Nanobody replacements against a Nocardioides PqqD family protein

The target was a PqqD family protein from Nocardioides, possibly a single domain of it. The site was a largely helical surface bordered by a strand and loops, where acidic side chains lay among hydrophobic ones. All structures here were computed, so every effect on binding is a prediction, not a measurement.

Target sequence: MTTTARVRRLPVIDEYVEDGRSAVLVEGHALTLSEIATYVLSCLGEEWSAYDALVATVEAEVGAPAEGSTSEALEQVLRDLAGHRLVELDDSPVG

Starting nanobody, 113 residues: QVQLQESGGGLVQAGGSLRLSCAASGNISRFLLMGWYRQAPGKEREFVAAIFRQGDAFYADSVKGRFTISRDNAKNTVYLQMNSLKPEDTAVYYCASKIDNYWGQGTQVTVSS

Here is the predicted structure of the unmutated complex.
């Protein structure tokens, strides 16, 4: 992710959480999210947020995984969420 | 409304162990993420460990391999097992659901050399 990268949550039709996982309906398909993906989604609003600020928040609240960095884990989660159209990533090069 | 109460703090020699407990007045299975934080005198509060409802645990680098967080949803309790304690672990330890802004009162841990 670049230093100017941004992320925001996209609207969903229905969302609920059971056993630490979110179940959402997106374009007529139901999805169950992992606990970390559910947490990350809860940190986002529909306004754009700086990626670096999100990394700092996640690291402060949940630390790092036993292997790898917080930033690497978070990027993977966000790309998965974007693939399901739950978030939007703007990783544009510095202009 | 949920209240969190820590216990298990105390004075221990360096290299020793303590187990902290955090009892909730309500059902903690509703909380996606529970955590432990600590604050030493004159310092900002810092993250120690967190655990998701299904058991995935995360740690600050300074405690990895020494501390273990666990949760027992049936008992409405979160634990922090602290091994190989060091003087720099001396702090007030707080249990929290930070997402929901519920915090305990804290329990003092003092590690003597």
């Amino acid at each position: 992710m670049t230093t100017t990268a941004r992320v925001r949550r996209l609207p969903v039709i229905d969302e609920y959480v059971e056993d630490g996982r979110s179940a959402v309906l997106v374009e007529g398909h139901a999805l169950t999210l992992s606990e970390i993906a559910t947490y990350v989604l809860s940190c986002l609003g529909e306004e754009w947020s700086a990626y670096d600020a999100l990394v700092a928040t996640v690291e402060a609240e949940v630390g790092a995984p036993a292997e790898g960095s917080t930033s690497e884990a978070l990027e993977q989660v966000l790309r998965d969420l974007a693939g399901h159209r739950l978030v939007e990533l703007d990783d544009s090069p510095v202009g | 409304q949920v209240q969190l109460q820590e216990s298990g703090g105390g004075l221990v020699q360096a290299g020793g162990s303590l187990r902290l407990s955090c009892a909730a007045s309500g059902n903690i299975s509703r909380f996606l993420l529970m955590g432990w934080y600590r604050q030493a005198p004159g310092k900002e509060r810092e993250f120690v460990a967190a655990i998701f409802r299904q058991g995935d645990a995360f740690y600050a680098d300074s405690v990895k391999g020494r501390f273990t967080i666990s949760r027992d949803n049936a008992k409405n309790t979160v634990y922090l097992q602290m091994n190989s304690l060091k003087p720099e672990d001396t702090a007030v330890y707080y249990c929290a659901s930070k997402i929901d802004n519920y915090w305990g009162q804290g329990t003092q841990v003092t590690v003597s050399s």

Residues were numbered sequentially along each chain, not by an antibody scheme. In the starting model, the nanobody's CDR1 lay against target T38 and Y39, CDR2 reached from D19 past E35 to V62, and CDR3 met Y39 and E61. Each round made replacements in the nanobody and compared the variant with the parent sequence, the best design up to that point.

Round 1 made F52->L and G55->Q in CDR2, and predicted affinity decreased. F52 had rested on target E35, I36 and Y39, while G55 had no steady partner. The variant could not be placed reliably on the target, leaving no new contacts to explain the loss. The starting design remained the parent.

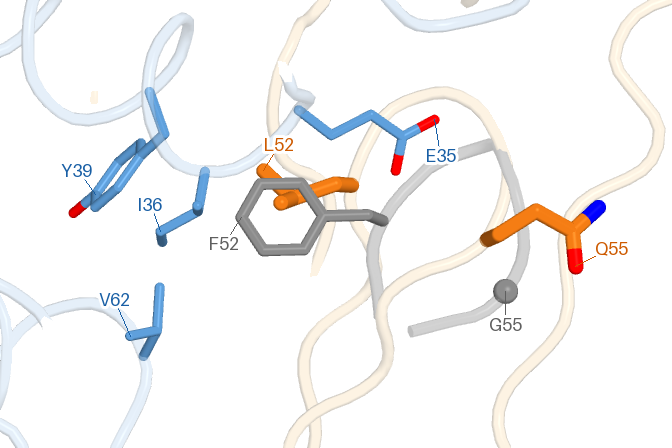
F52->L and G55->Q near target E35, I36, Y39 and V62, with old side chains gray, new ones orange and target residues blue. These views use one predicted model apiece and draw its polar contacts as dashes; the text goes by what most predictions agree on, which may be fewer bonds.

Round 2 combined L33->V in CDR1, F52->L in CDR2 and I99->R in CDR3. This variant was predicted to bind much more tightly. The smaller V33 kept target Y39 but let go of V62, and L52 kept E35 and Y39 without I36. I99 had only leaned on Y39, whereas R99 formed a salt bridge with E61 and hydrogen bonds with E61 and S42. A long, positive side chain suits this acidic, polar patch and plausibly drove the gain, although it was not tested alone. All three replacements entered the parent sequence.

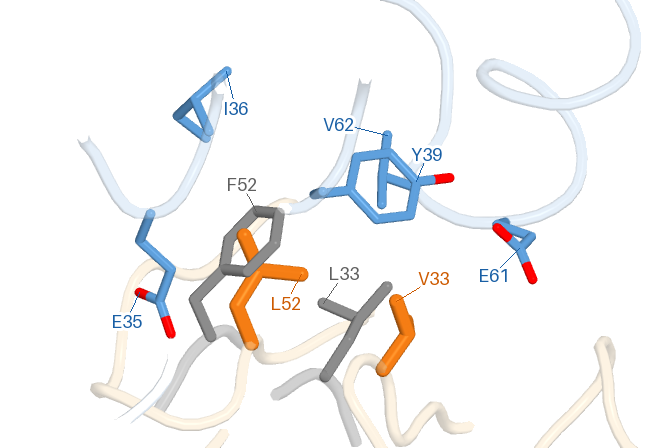
F52->L and L33->V beside target E35, I36, Y39, E61 and V62.

In round 3, Q54->K and D56->Y in CDR2 were expected to reduce affinity sharply. Q54 had hydrogen-bonded to the backbone of target D19, and both old residues had bonded to E35 through their own backbones. Adding positive charge and removing negative charge looked reasonable beside these acids, but no dependable complex emerged, and the contacts did not explain why. The parent was kept.

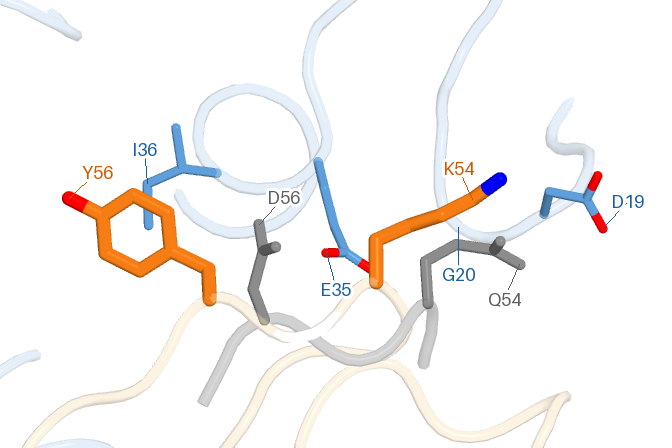
Q54->K and D56->Y with target D19, G20, E35 and I36.

Round 4 paired G55->Q with D56->Y in CDR2, and predicted affinity increased. G55 had only grazed target E35, while Q55 made a backbone hydrogen bond to it. Y56 preserved the backbone bond of D56, removed a negative charge close to E35 and extended the packing to I36. Less repulsion and more hydrophobic contact were likely contributors. Both replacements were adopted, even though each had appeared in an earlier losing combination.

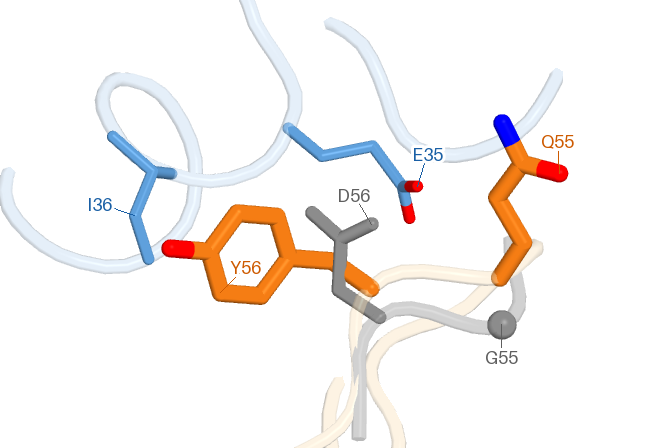
D56->Y and G55->Q next to target E35 and I36.

Round 5 introduced L32->S in CDR1, F58->Y in CDR2 and K98->Y in CDR3, giving a variant predicted to bind far more weakly. In the parent, L32 covered target T38 and Y39, F58 covered I36 and V62, and K98 touched A60. The variant's position was uncertain. Serine offers little packing surface and tyrosine adds a hydroxyl at a hydrophobic contact, so either might have hurt. None was retained.

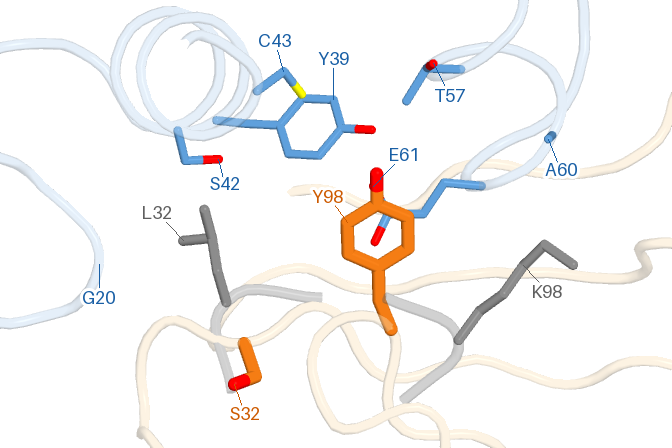
K98->Y and L32->S overlaid on the parent's pose, near target Y39, S42, A60 and E61.

Round 6 tried L32->H, F58->D and K98->N, and predicted affinity fell steeply. No credible binding mode was found. Aspartate put a charge where F58 had met the nonpolar target residues I36 and V62, and the set made the nanobody more negative against an acidic site. Both were possible reasons, and the parent stood.

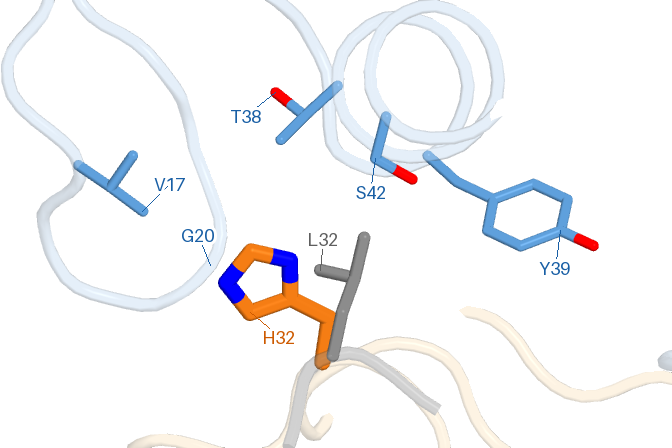
L32->H superimposed on the parent's pose, with target V17, T38, Y39 and S42.

The replacements in round 7 were L52->F and R53->K in CDR2, with K98->Q in CDR3. Together they were expected to reduce affinity greatly. L52 had fitted against target E35, I36 and Y39, R53 had touched G20 and bonded to E35 through its backbone, and K98 had met A60. With no reliable model, restored bulk at position 52 could not be separated from the shorter side chain at 53 or the lost charge at 98. The set was dropped.

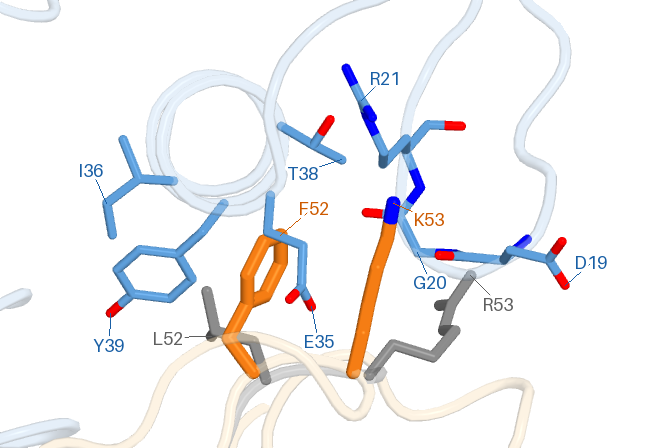
L52->F and R53->K placed on the parent's pose, among target G20, E35, I36 and Y39.

Round 8 made L32->I in CDR1 and F58->M in CDR2, and the variant was predicted to bind more weakly. I32 met target T38 and Y39 just as leucine had. M58 held on to V62 but lost I36, suggesting that the broad phenyl ring spanned this hydrophobic pair better than a flexible chain did. The parent kept L32 and F58.

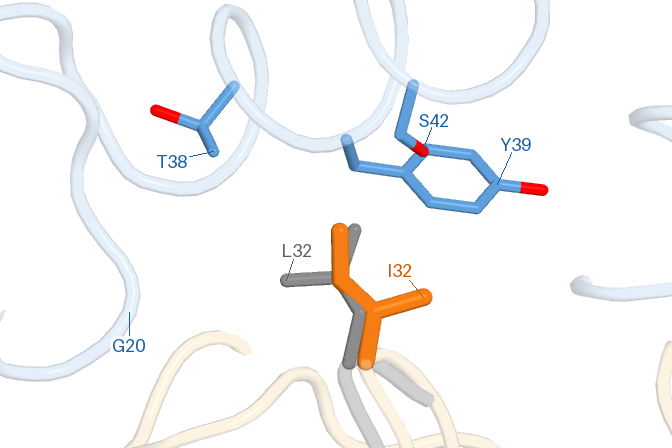
L32->I beside target G20, T38, Y39 and S42.

Round 9 brought together L32->Y in CDR1, A50->G in CDR2 and R99->K in CDR3, with a large decrease in predicted affinity. The modeling did not settle on a complex. Glycine removed the methyl group that had touched target V62. Lysine kept the charge of R99 but lacked the guanidinium group that can engage S42 and E61 together. Either might have mattered, as might the tyrosine, and the parent was unchanged.

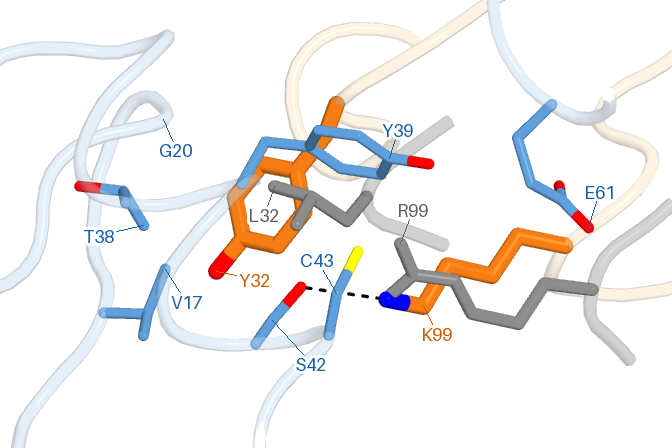
R99->K and L32->Y with target T38, Y39, S42 and E61.

Round 10 made R30->S and L32->W in CDR1 and Q54->K in CDR2, and these were expected to enhance affinity. Position 30 had no steady contact before or after. W32 kept target T38 and exchanged Y39 for V17 and S42, its large ring reaching from helix to strand. K54 retained the backbone bond to E35 and added a salt bridge with D19. The broader packing and the charge pair were both plausible sources of the gain. All three were carried forward, so K54, part of the loss in round 3, now belonged to the parent.

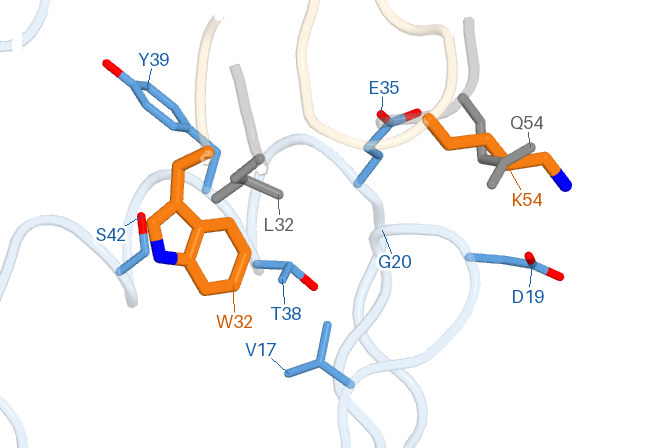
L32->W and Q54->K with target V17, D19, E35, T38 and S42.

In round 11, V33->L in CDR1, Y56->N in CDR2 and R99->I in CDR3 yielded a variant predicted to bind much more weakly. V33 had sat against target Y39 and E61, and Y56 against E35 and I36. The new complex was too uncertain to read, but isoleucine could not reproduce the polar bonds of R99, and asparagine offered less surface than tyrosine. The replacements were discarded.

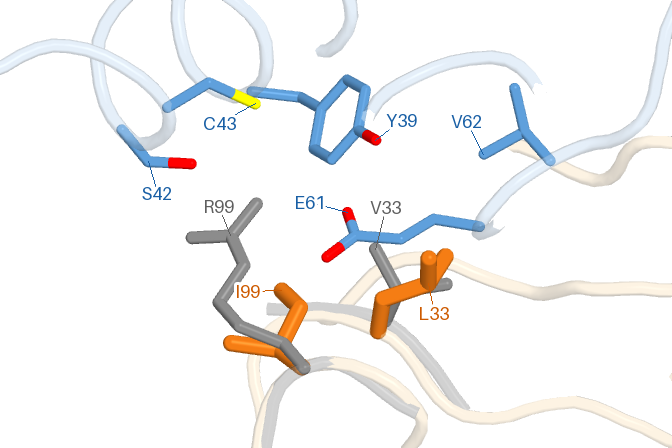
R99->I and V33->L laid over the parent's pose, near target Y39, S42, E61 and V62.

Round 12 changed CDR2 with R53->V and Y56->M, and predicted affinity dropped substantially. No trustworthy arrangement was obtained. Valine removed the long, positive side chain that had rested on target G20, next to acidic D19, and methionine removed the ring lying on E35 and I36. Either loss could have contributed, and the parent stayed.

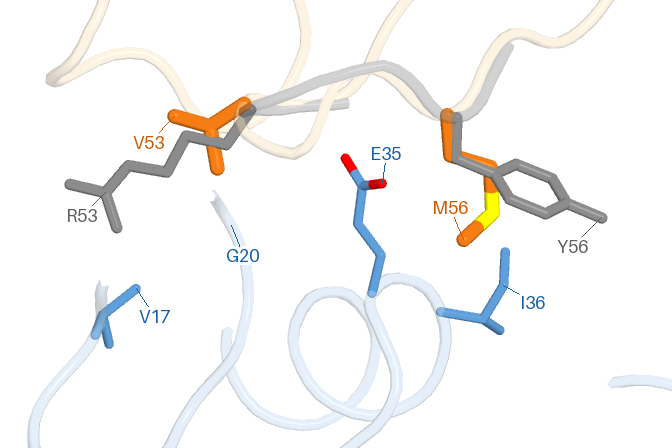
Y56->M and R53->V on the parent's pose, with target V17, G20, E35 and I36.

Round 13 tested W32->H in CDR1 with R99->L in CDR3, a pair expected to reduce affinity severely. The variant found no well-defined position. Histidine probably covered less of target V17, T38 and S42 than tryptophan, and leucine could neither pair with E61 nor bond to S42 through its side chain. Neither was kept.

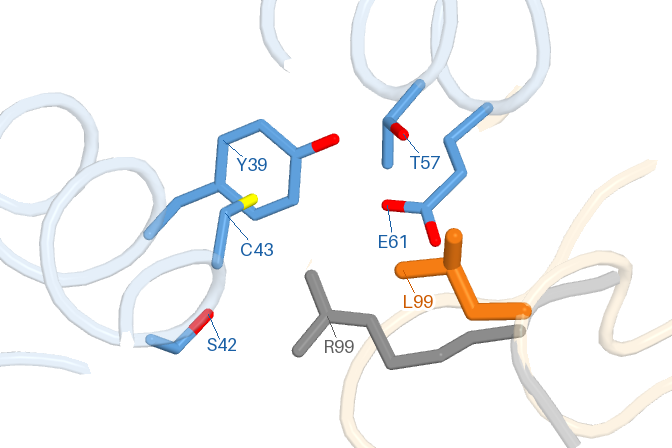
R99->L overlaid on the parent's pose, beside target Y39, S42, C43 and E61.

Round 14 made W32->Y in CDR1, plus L52->H and F58->V in CDR2. Predicted affinity decreased greatly. The replacements shrank the side chains that had met target V17 and V62, and put a polar ring where L52 had met I36 and Y39. Poorer hydrophobic packing was a reasonable inference, though no reliable complex was available to show it. The parent was retained.

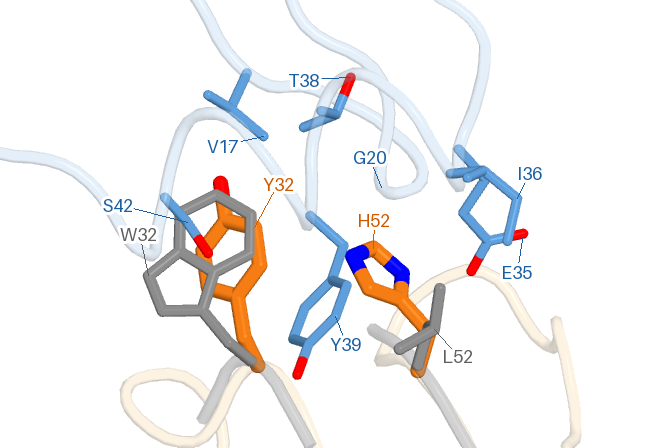
L52->H and W32->Y set on the parent's pose, among target V17, E35, I36, T38 and Y39.

For round 15, V33->L in CDR1, K54->L in CDR2 and R99->E in CDR3 were combined, and the variant was predicted to bind far more weakly. It adopted a different pose. L33 now lay on target A30 and T32, L54 met E18, and E99 formed a salt bridge with R21 and a hydrogen bond with T32. Losing the charge pair with D19 and turning the partner of E61 negative probably disfavored the original arrangement. The new contacts did not compensate, and the variant was set aside.

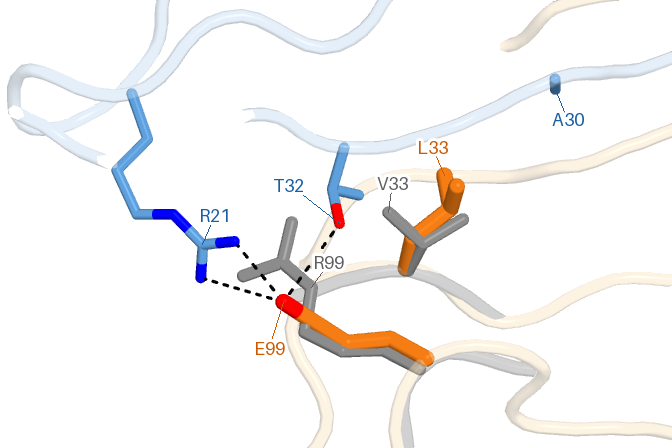
R99->E and V33->L with target R21, A30 and T32, the parent nanobody laid onto the new pose.

Round 16 applied A50->L, L52->Q and R53->H to CDR2, and a large reduction in affinity was expected. The variant could not be positioned with confidence. Leucine may have crowded target V62 where alanine had fitted, glutamine brought polarity to the contact with I36 and Y39, and histidine gave up most of the positive charge near G20. The parent did not change.

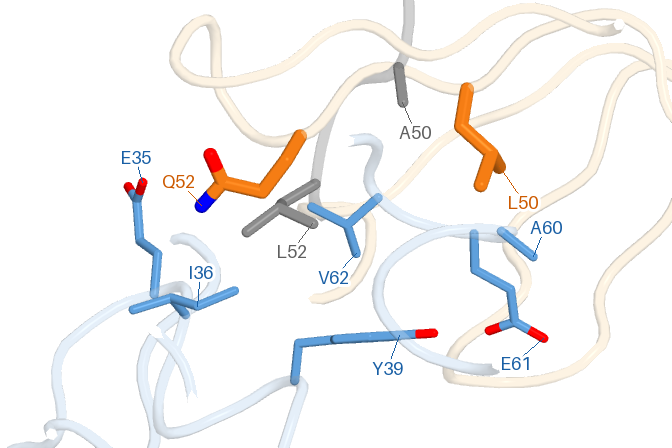
L52->Q and A50->L near target E35, I36, Y39 and V62.

In round 17, L52->H and Q55->N in CDR2 lowered predicted affinity markedly. Again the binding mode was unresolved. Q55 had bonded to target E35 through its backbone, which asparagine could in principle also do. The loss of leucine against I36 and Y39 was therefore the likelier cause, though it was not isolated. Both were rejected.

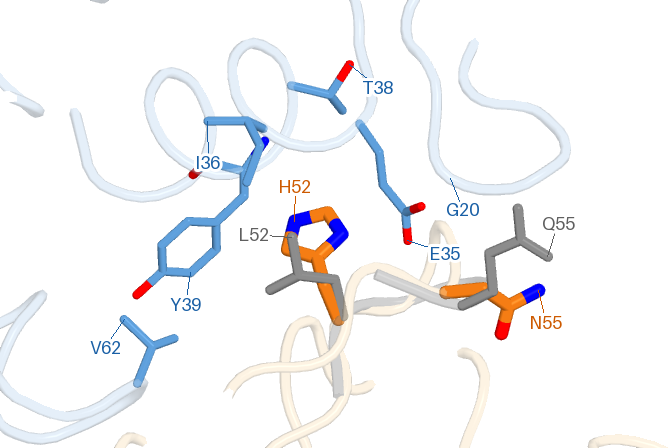
L52->H and Q55->N superimposed on the parent's pose, with target E35, I36, T38 and Y39.

Round 18 made K98->R and R99->G in CDR3, and this variant was predicted to bind much more weakly. K98 had touched target A60, while R99 had held S42 and E61. No convincing complex was modeled. Glycine removed that side chain entirely, and an arginine one position earlier apparently could not stand in for it. The parent was kept.

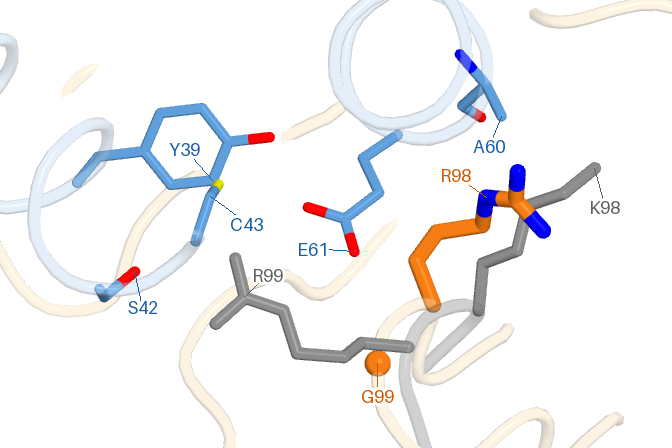
R99->G and K98->R on the parent's pose, near target S42, C43, A60 and E61.

The best design was the one from round 10, carrying R30->S, L32->W, L33->V, F52->L, Q54->K, G55->Q, D56->Y and I99->R. It was predicted to bind much more tightly than the starting nanobody, with a moderately confident interface.

Final sequence: QVQLQESGGGLVQAGGSLRLSCAASGNISSFWVMGWYRQAPGKEREFVAAILRKQYAFYADSVKGRFTISRDNAKNTVYLQMNSLKPEDTAVYYCASKRDNYWGQGTQVTVSS

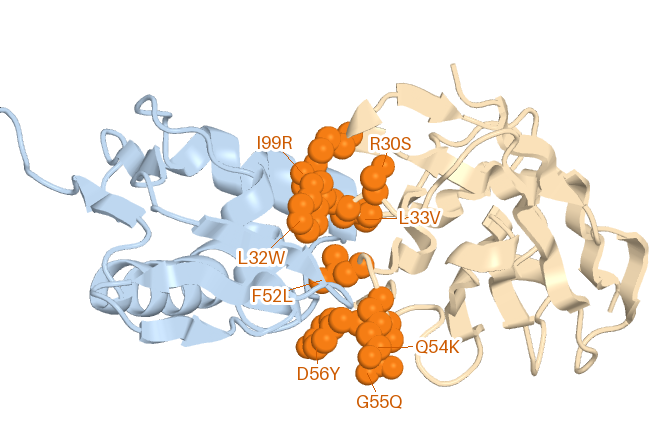
The final complex, with the target pale blue, the nanobody pale orange and side chains differing from the start shown as orange spheres.

Against this target, the predictions favored positive side chains at the acidic edges of the site: nanobody R99 against target E61 and S42, and K54 against D19. Between them they favored hydrophobic packing, with a large W32 over target V17, T38 and S42, a compact V33 on Y39, L52 on I36 and Y39, aromatic Y56 and F58 around I36, and a small A50 beside V62. The backbone of nanobody positions 54 to 56 hydrogen-bonded to target E35. Framework Y37, F47 and D61 added contacts along the target's stretch from A60 to A66.

The predictions disfavored acidic residues at nanobody positions 56, 58 and 99, polar residues at 52 and smaller ones at 32 or 58. Every variant that replaced R53, K98 or R99 also had much lower predicted affinity. Because replacements always came in groups, these preferences remained inferences, and several residues in the best design had first appeared in losing combinations.